Biochemist: The target is competence protein ComEA from Gammaproteobacteria: MKKIFFLSALFSLNAWAAPVNINTADAQTISESLKGIGLKKAEAIIKYRTEQGAFKSLDDLTHVSGIGPKTVEANKADILFSTPGKK

The starting antibody Fv, numbered sequentially along each chain, is: VH: EVQLQQSGTVLARPGASVKMSCKASGYIFEFSSMHWVKQRPGQGLEWIGTIYPYNGVASYNQKFKGKAKLTAVTSASTAYMEVSSLTNEDSAVYYCTRLGSPKGDYTSYWGQGTSVTVSS VL: DVLMTQTPLSLPVSLGDQASISCRSSQSLVNSGGITYLEWYLQKPGQSPKLLIYKASNRASGVPDRFSGSGSGTDFTLKISRVEAEDLGVYYCFQDYKGYTFGGGTKLEIK

Structure prediction before any mutation:
């Protein structure tokens, strides 16, 4: 009970990890936060936003090499285009 | 084909509220933001705000905070704007738009506009 | 708050003329990667606006090559090399770098 419950709580805490700002986060943060997006795809995201401009929608992400609508849909809850509590 | 179909003309009295709609088709509604733009008769375009349907977050031009309220119903592929405490200055055509170009198709899509006339 | 100033407010032309419309922003519209967040729209009489130019100089889909955009930083120009009747209407510059702002518009009309 305690060890299984602790692992369940740990997975729950990981599931509550803060969403990532796709326009400011570095490649390591993106790859650690988004499912199916490893370091190489995270670097592609950064290259795209540098060369094509900031992402302004989920659809913009589908234009990054190796990232399609299914990957974006799976991650939409963890994606922000601006920092929470924006000042 | 992407289409944005807006609700019809509104005649309203000062102090009332109006809620207008923008029904989207031809794309994944949750994947794009929706912007709203005001145009008074004989005047230019003025950005009101944007809504992200996937999470319901809206942001506003400071001028329209408290005046306009943006919402979206993803199951109906429809964005809404409510304009409250109407005055003569709110008489305008209001557009919904995928303002700016989606990075893939390099074009914009605009609704036909909703005309609101506020008179006593 | 980024202000967008267009000149002139009205531009009377004859068909076949060249036309030039200026737009100035109160702040630079260029990000650290060199991307310029400036667009041009045309609103023909009785119609919704349509995108003409994005990223200051790129023509949108279906826009004739007689339209060209130029400039960077804070000063931008839209040129029409040979005005046709279908080009008449109101032109707006637009920025989406810091917030979202339209210029005041330039009406292209027949002399």
């Amino acid at each position: 009970m305690k060890k299984i419950f602790f692992l369940s709580a740990l997975f729950s805490l990981n599931a509550w990890a803060a969403p990532v700002n796709i326009n400011t986060a570095d490649a390591q943060t993106i790859s650690e936060s988004l499912k199916g997006i490893g370091l190489k795809k995270a670097e592609a995201i950064i290259k795209y936003r540098t060369e094509q401009g900031a992402f302004k929608s989920l659809d913009d992400l589908t234009h990054v090499s190796g990232i399609g609508p299914k990957t974006v849909e799976a991650n939409k809850a963890d994606i922000l285009f601006s920092t929470p509590g924006k000042k | 084909e992407v289409q944005l179909q807006q609700s019809g003309t509104v005649l309203a009295r000062p102090g009332a509220s109006v809620k207008m709609s923008c029904k989207a088709s031809g794309y994944i509604f949750e994947f794009s933001s929706m912007h709203w733009v005001k145009q008074r008769p004989g005047q230019g375009l003025e950005w009101i705000g944007t809504i992200y349907p996937y999470n319901g977050v809206a942001s506003y031009n400071q001028k329209f905070k408290g005046k306009a309220k943006l919402t979206a119903v993803t199951s109906a592929s429809t964005a809404y704007m409510e304009v409250s405490s109407l005055t003569n200055e709110d008489s305008a055509v209001y557009y919904c738009t995928r303002l700016g170009s989606p990075k893939g198709d390099y074009t914009s899509y605009w609704g036909q506009g909703t005309s609101v006339t506020v008179s006593s | 708050d980024v202000l967008m100033t267009q000149t002139p407010l009205s531009l009377p032309v004859s068909l076949g003329d060249q036309a030039s419309i200026s737009c100035r922003s109160s702040q630079s519209l260029v990000n650290s990667g060199g991307i310029t967040y400036l667009e041009w729209y045309l609103q023909k009489p009785g119609q919704s606006p349509k995108l003409l130019i994005y990223k200051a100089s790129n023509r949108a889909s279906g826009v004739p090559d007689r339209f060209s955009g130029s400039g960077s930083g804070t000063d931008f120009t839209l040129k029409i090399s040979r005005v046709e009747a279908e080009d008449l209407g109101v032109y707006y510059c637009f920025q989406d770098y810091k917030g979202y702002t339209f210029g005041g518009g330039t009406k292209l009309e027949i002399k």

Structural biologist: Every structure and every effect on binding here comes from computation rather than measurement.

Biochemist: The first trial is heavy Y52E/K103S. What happens?

Structural biologist: Predicted affinity is about unchanged, so the starting design remains the parent. In CDR-H2, E52 gives up the tyrosine's contact with target F81 and only grazes K56. In CDR-H3, S103 trades the lysine's packing against target Y48 and H63 for contact with D59 and backbone hydrogen bonds to D60 and H63. A loss and a gain may cancel.

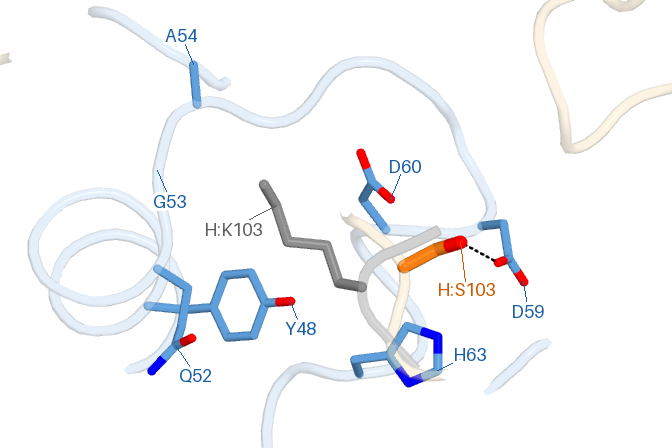
Heavy K103S, with the old side chain gray, the new one orange, and target residues including Y48, D59, D60 and H63 blue. Dashes in these pictures mark polar contacts in a single prediction; the discussion ignores those that don't recur across predictions.

Biochemist: And heavy Y52I?

Structural biologist: It is predicted to bind far worse. The variant cannot be placed reliably, but isoleucine may be a poor substitute for the ring lying against target F81.

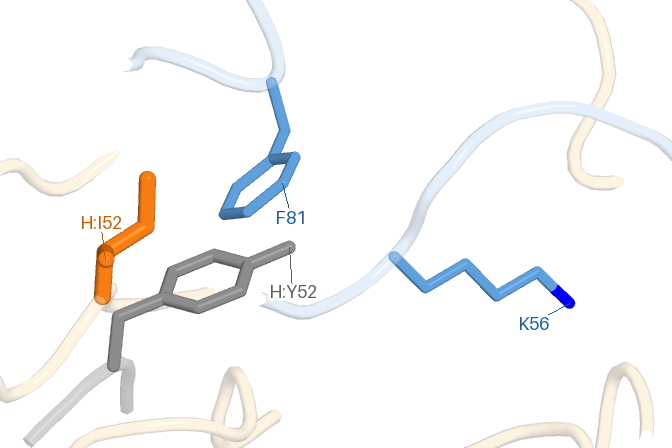
Heavy Y52I with target K56 and F81.

Biochemist: What about heavy K103S/light G33N?

Structural biologist: The modelled interface improves, and this becomes the parent. Heavy S103 hydrogen-bonds to target D60 and, through its backbone, Y48. In CDR-L1, light N33 rests against target T50, which glycine only brushed. Heavy R98 also gains a salt bridge to target D59, and heavy S101 a hydrogen bond to D60. Serine may let the loop settle against this acidic patch, though neither mutation can be credited alone.

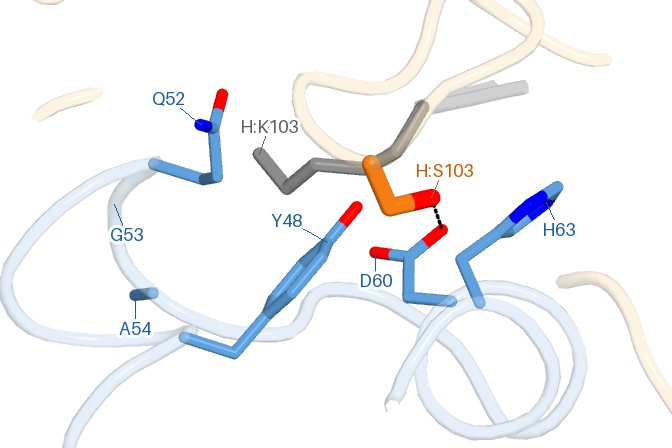
Heavy K103S with target Y48, D60 and H63.

Biochemist: How does heavy Y54D fare?

Structural biologist: Predicted affinity decreases sharply. This CDR-H2 tyrosine lies against target L58, K76 and F81 and hydrogen-bonds to the I79 backbone. The variant's placement is uncertain, but aspartate is presumably too short and charged for that largely nonpolar surface.

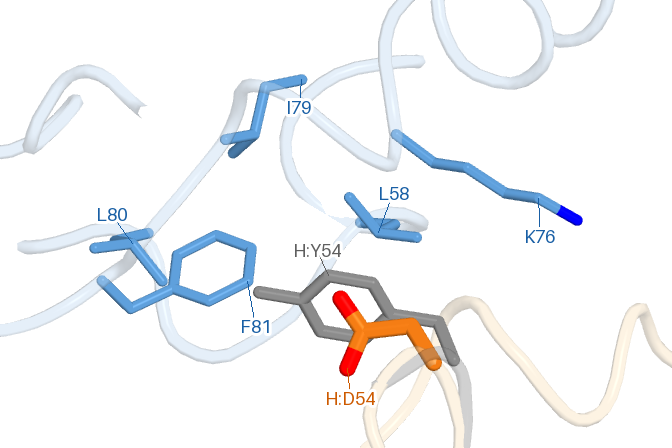
Heavy Y54D laid onto the parent's pose, with target L58, K76, I79 and F81.

Biochemist: What does light L29V do?

Structural biologist: It is expected to help, and is carried forward. Neither side chain at this CDR-L1 position consistently touches the target, so the contacts don't explain the gain.

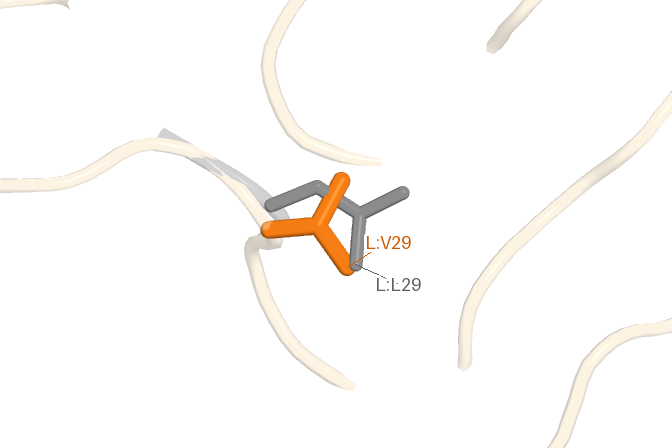
Light L29V, with no target residue close enough to draw.

Biochemist: And heavy Y106E?

Structural biologist: It is expected to hurt, so the parent stays. Neither residue makes a lasting target contact, and any effect through the shape of CDR-H3 is conjecture.

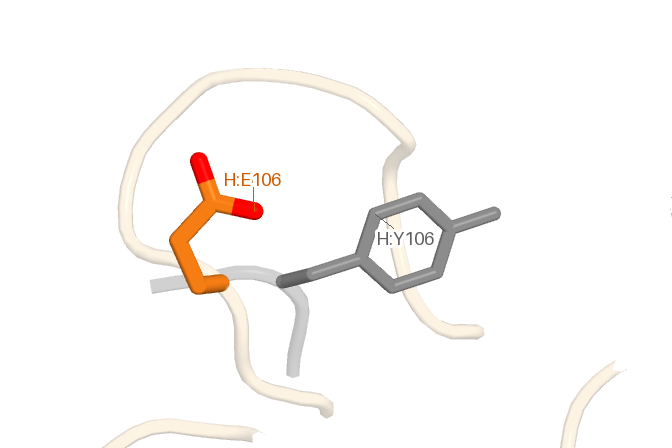
Heavy Y106E, with no target residue within drawing range.

Biochemist: What about heavy Y52F?

Structural biologist: It is predicted to weaken binding greatly. In the current parent, heavy Y52 both touches target F81 and hydrogen-bonds to the K56 backbone. Phenylalanine keeps the ring but yields no dependable pose, suggesting that the hydroxyl matters. Isoleucine also lacks a polar tip, while glutamate has one but came with another mutation.

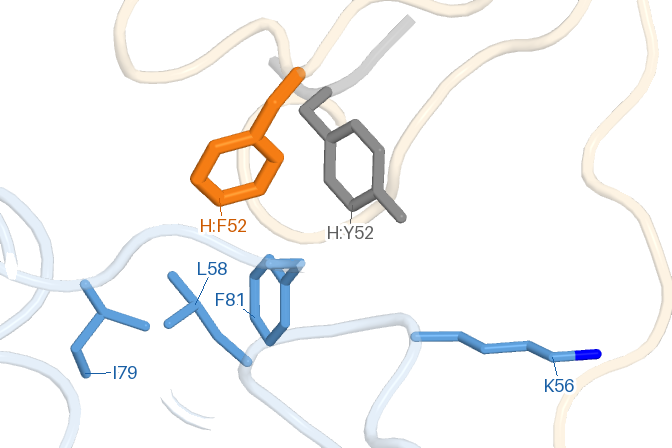
Heavy Y52F with target K56, L58, I79 and F81.

Biochemist: How does heavy E30L turn out?

Structural biologist: The modelled interface deteriorates badly. This CDR-H1 glutamate forms a salt bridge with target K76, while sitting near the like-charged E73. The leucine variant has no trustworthy placement, but I infer that the bridge is worth more than relief from that repulsion.

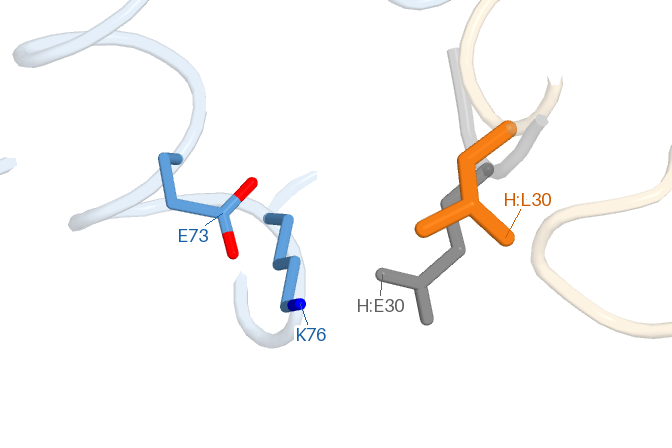
Heavy E30L with target E73 and K76.

Biochemist: And heavy F31Y/S101L?

Structural biologist: That pair is predicted to bind much worse. In CDR-H1, Y31 keeps the backbone bonds to target L58 and D59 and most of the packing, adding hydrogen bonds to E73 and the P69 backbone. In CDR-H3, leucine loses the serine's bond to target D60, and elsewhere heavy Y52 loses its bond to K56. Those losses may outweigh the gains, but either mutation could be responsible.

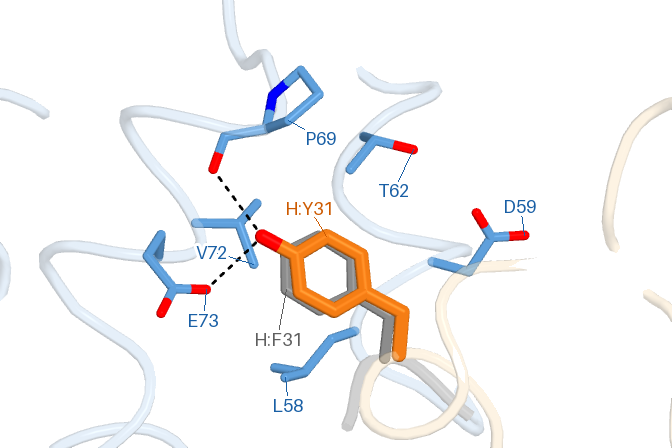
Heavy F31Y with target L58, D59, T62, P69, V72 and E73.

Biochemist: What happens with light N33L/Y37F?

Structural biologist: Predicted affinity decreases steeply. In the parent's CDR-L1, N33 meets target T50, while Y37 lies against target A54 and hydrogen-bonds to its backbone. Phenylalanine cannot make that bond, but with paired mutations and an unresolved pose, the cause stays open.

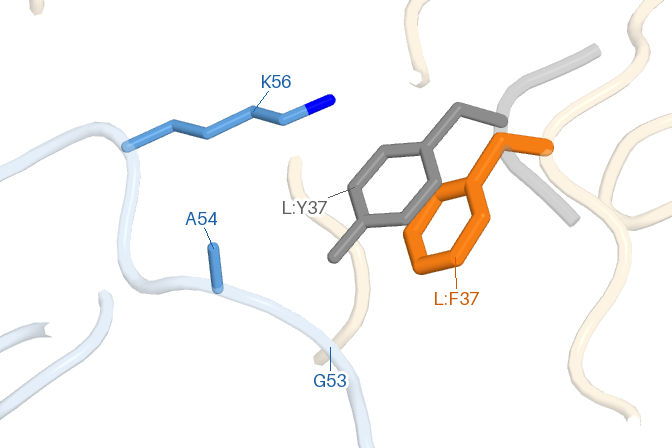
Light Y37F with target G53, A54 and K56.

Biochemist: And light Y37T?

Structural biologist: It is expected to hurt severely. Its placement is unreliable, but threonine probably holds its hydroxyl too far from target A54, and it has no ring to lay against that residue.

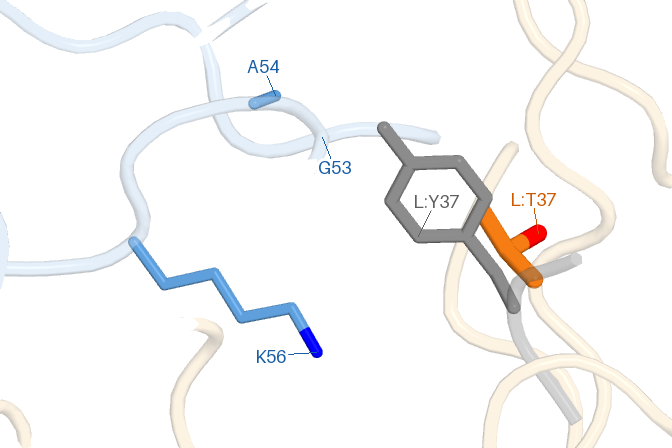
Light Y37T with target G53, A54 and K56.

Biochemist: What about light N33L alone?

Structural biologist: It is predicted to bind far worse. Leucine still contacts target T50, but heavy Y52 loses its hydrogen bond to the target K56 backbone. Local contacts don't explain the preference for asparagine. This mutation could have been enough to account for the light N33L/Y37F result.

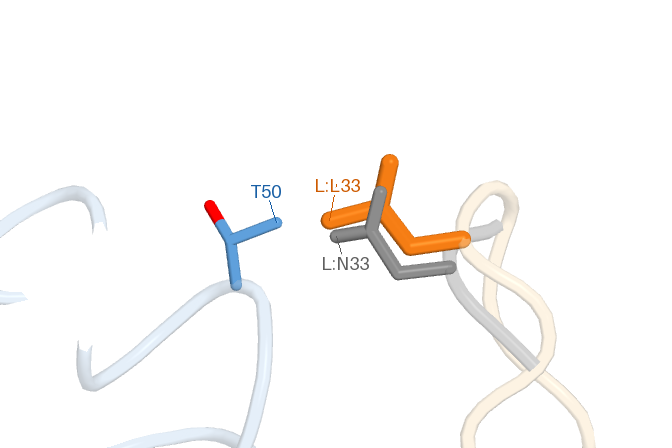
Light N33L with target T50.

Biochemist: How does heavy N55S/light Y37F do?

Structural biologist: The modelled interface deteriorates greatly, leaving no convincing pose. Heavy N55, in CDR-H2, only skims target L80, so the missing hydroxyl of light Y37 is the likelier cause, although no trial so far isolates Y37F.

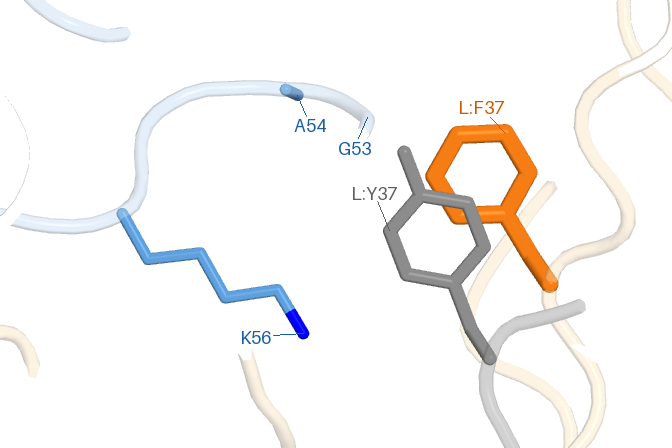
Light Y37F beside target G53, A54 and K56.

Biochemist: And heavy P102S/light I35W?

Structural biologist: Together they are predicted to weaken binding drastically. In the parent, light I35 of CDR-L1 fits against target Q52 and G53, while heavy P102 has no persistent contact. Tryptophan may be too bulky, or serine may loosen CDR-H3. The model is too uncertain to distinguish these.

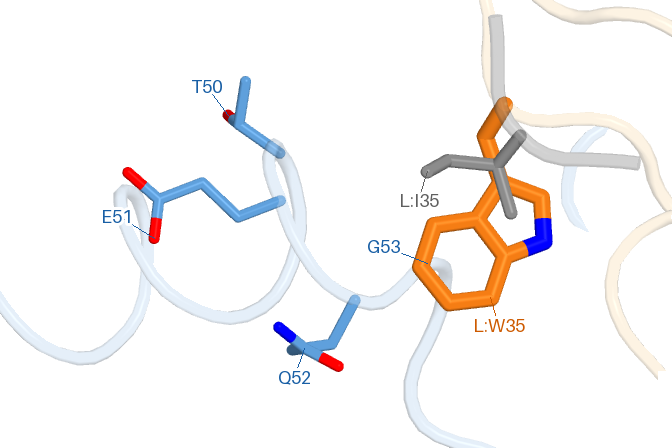
Light I35W with target T50, E51, Q52 and G53.

Biochemist: What does light K98D do?

Structural biologist: Predicted affinity increases, making this the new parent. The CDR-L3 lysine had no stable contact, whereas aspartate nestles against G85 and K86 in the target's tail. Light Y97 gains contact with target K86, and light Y37 and D96 engage target K87. The bridge from heavy R98 to target D59 goes, as does the backbone bond from light D96 to target K56. Reversing the charge plausibly accommodates the lysine-rich tail, although D98 itself shows no salt bridge.

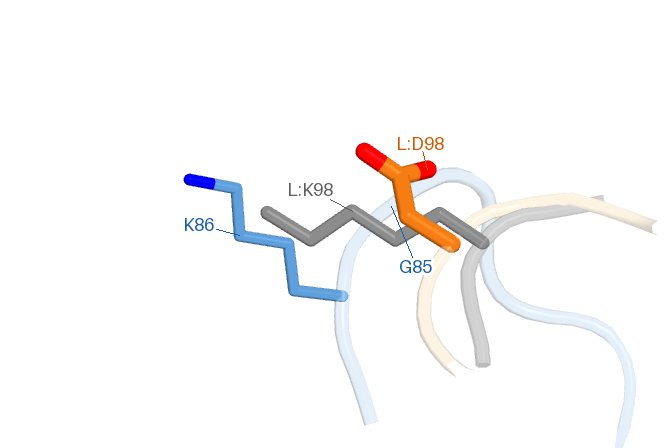
Light K98D with target G85 and K86.

Biochemist: And heavy P53V?

Structural biologist: It is predicted to bind about as well, so the parent is kept. Neither residue at this CDR-H2 position steadily engages the target. Heavy R98 regains its bridge to target D59 and heavy E30 adds packing against K76, without a clear net benefit.

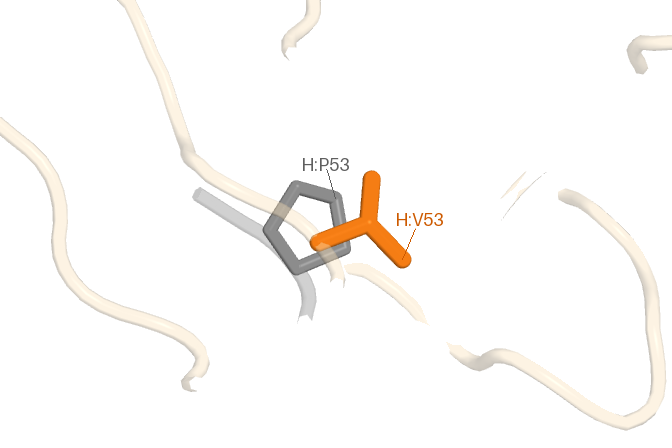
Heavy P53V, with no target residue near enough to show.

Biochemist: Which design is best overall?

Structural biologist: The one carrying heavy K103S and light L29V/G33N/K98D. It is predicted to bind far better than the start, with moderate confidence in the modelled interface. Its sequence is: VH: EVQLQQSGTVLARPGASVKMSCKASGYIFEFSSMHWVKQRPGQGLEWIGTIYPYNGVASYNQKFKGKAKLTAVTSASTAYMEVSSLTNEDSAVYYCTRLGSPSGDYTSYWGQGTSVTVSS VL: DVLMTQTPLSLPVSLGDQASISCRSSQSVVNSNGITYLEWYLQKPGQSPKLLIYKASNRASGVPDRFSGSGSGTDFTLKISRVEAEDLGVYYCFQDYDGYTFGGGTKLEIK

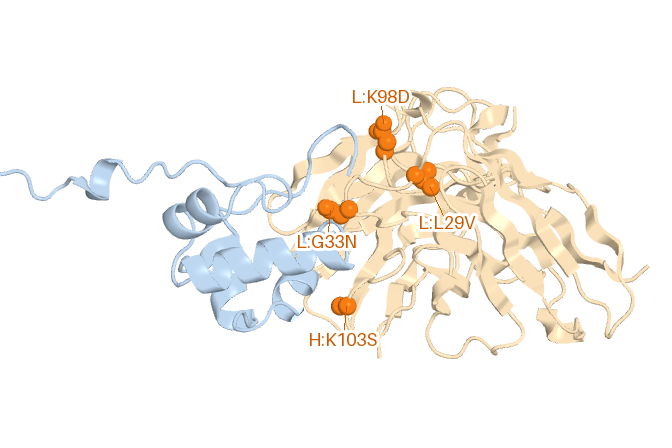
The whole final complex, with the target pale blue, the binder pale orange and side chains that differ from the start as orange spheres.

Biochemist: So what does this target want from a binder?

Structural biologist: On the heavy chain, the predictions favor aromatics over the target's nonpolar surface: F31 against L58, T62, P69 and V72, and tyrosines at 52 and 54 that meet target F81 while hydrogen-bonding to the backbone. They also favor an acid at heavy 30 for target K76 and, less certainly, small polar residues at heavy 101 and 103.

On the light chain, they favor valine at 29, asparagine at 33 beside target T50, and tyrosine at 37 reaching the target A54 backbone. Light I35 and K55 hold the region around target Q52. Acidic residues appear to suit the target's lysines, with light E39 and D96 bridging to K56 and light D98 beside the tail.

The predictions argue against shortening the interface tyrosines or removing their hydroxyls, and against leucine at heavy 30 or light 33. Extra bulk at heavy 31, heavy 101 or light 35 is also suspect, though that evidence comes only from paired mutations.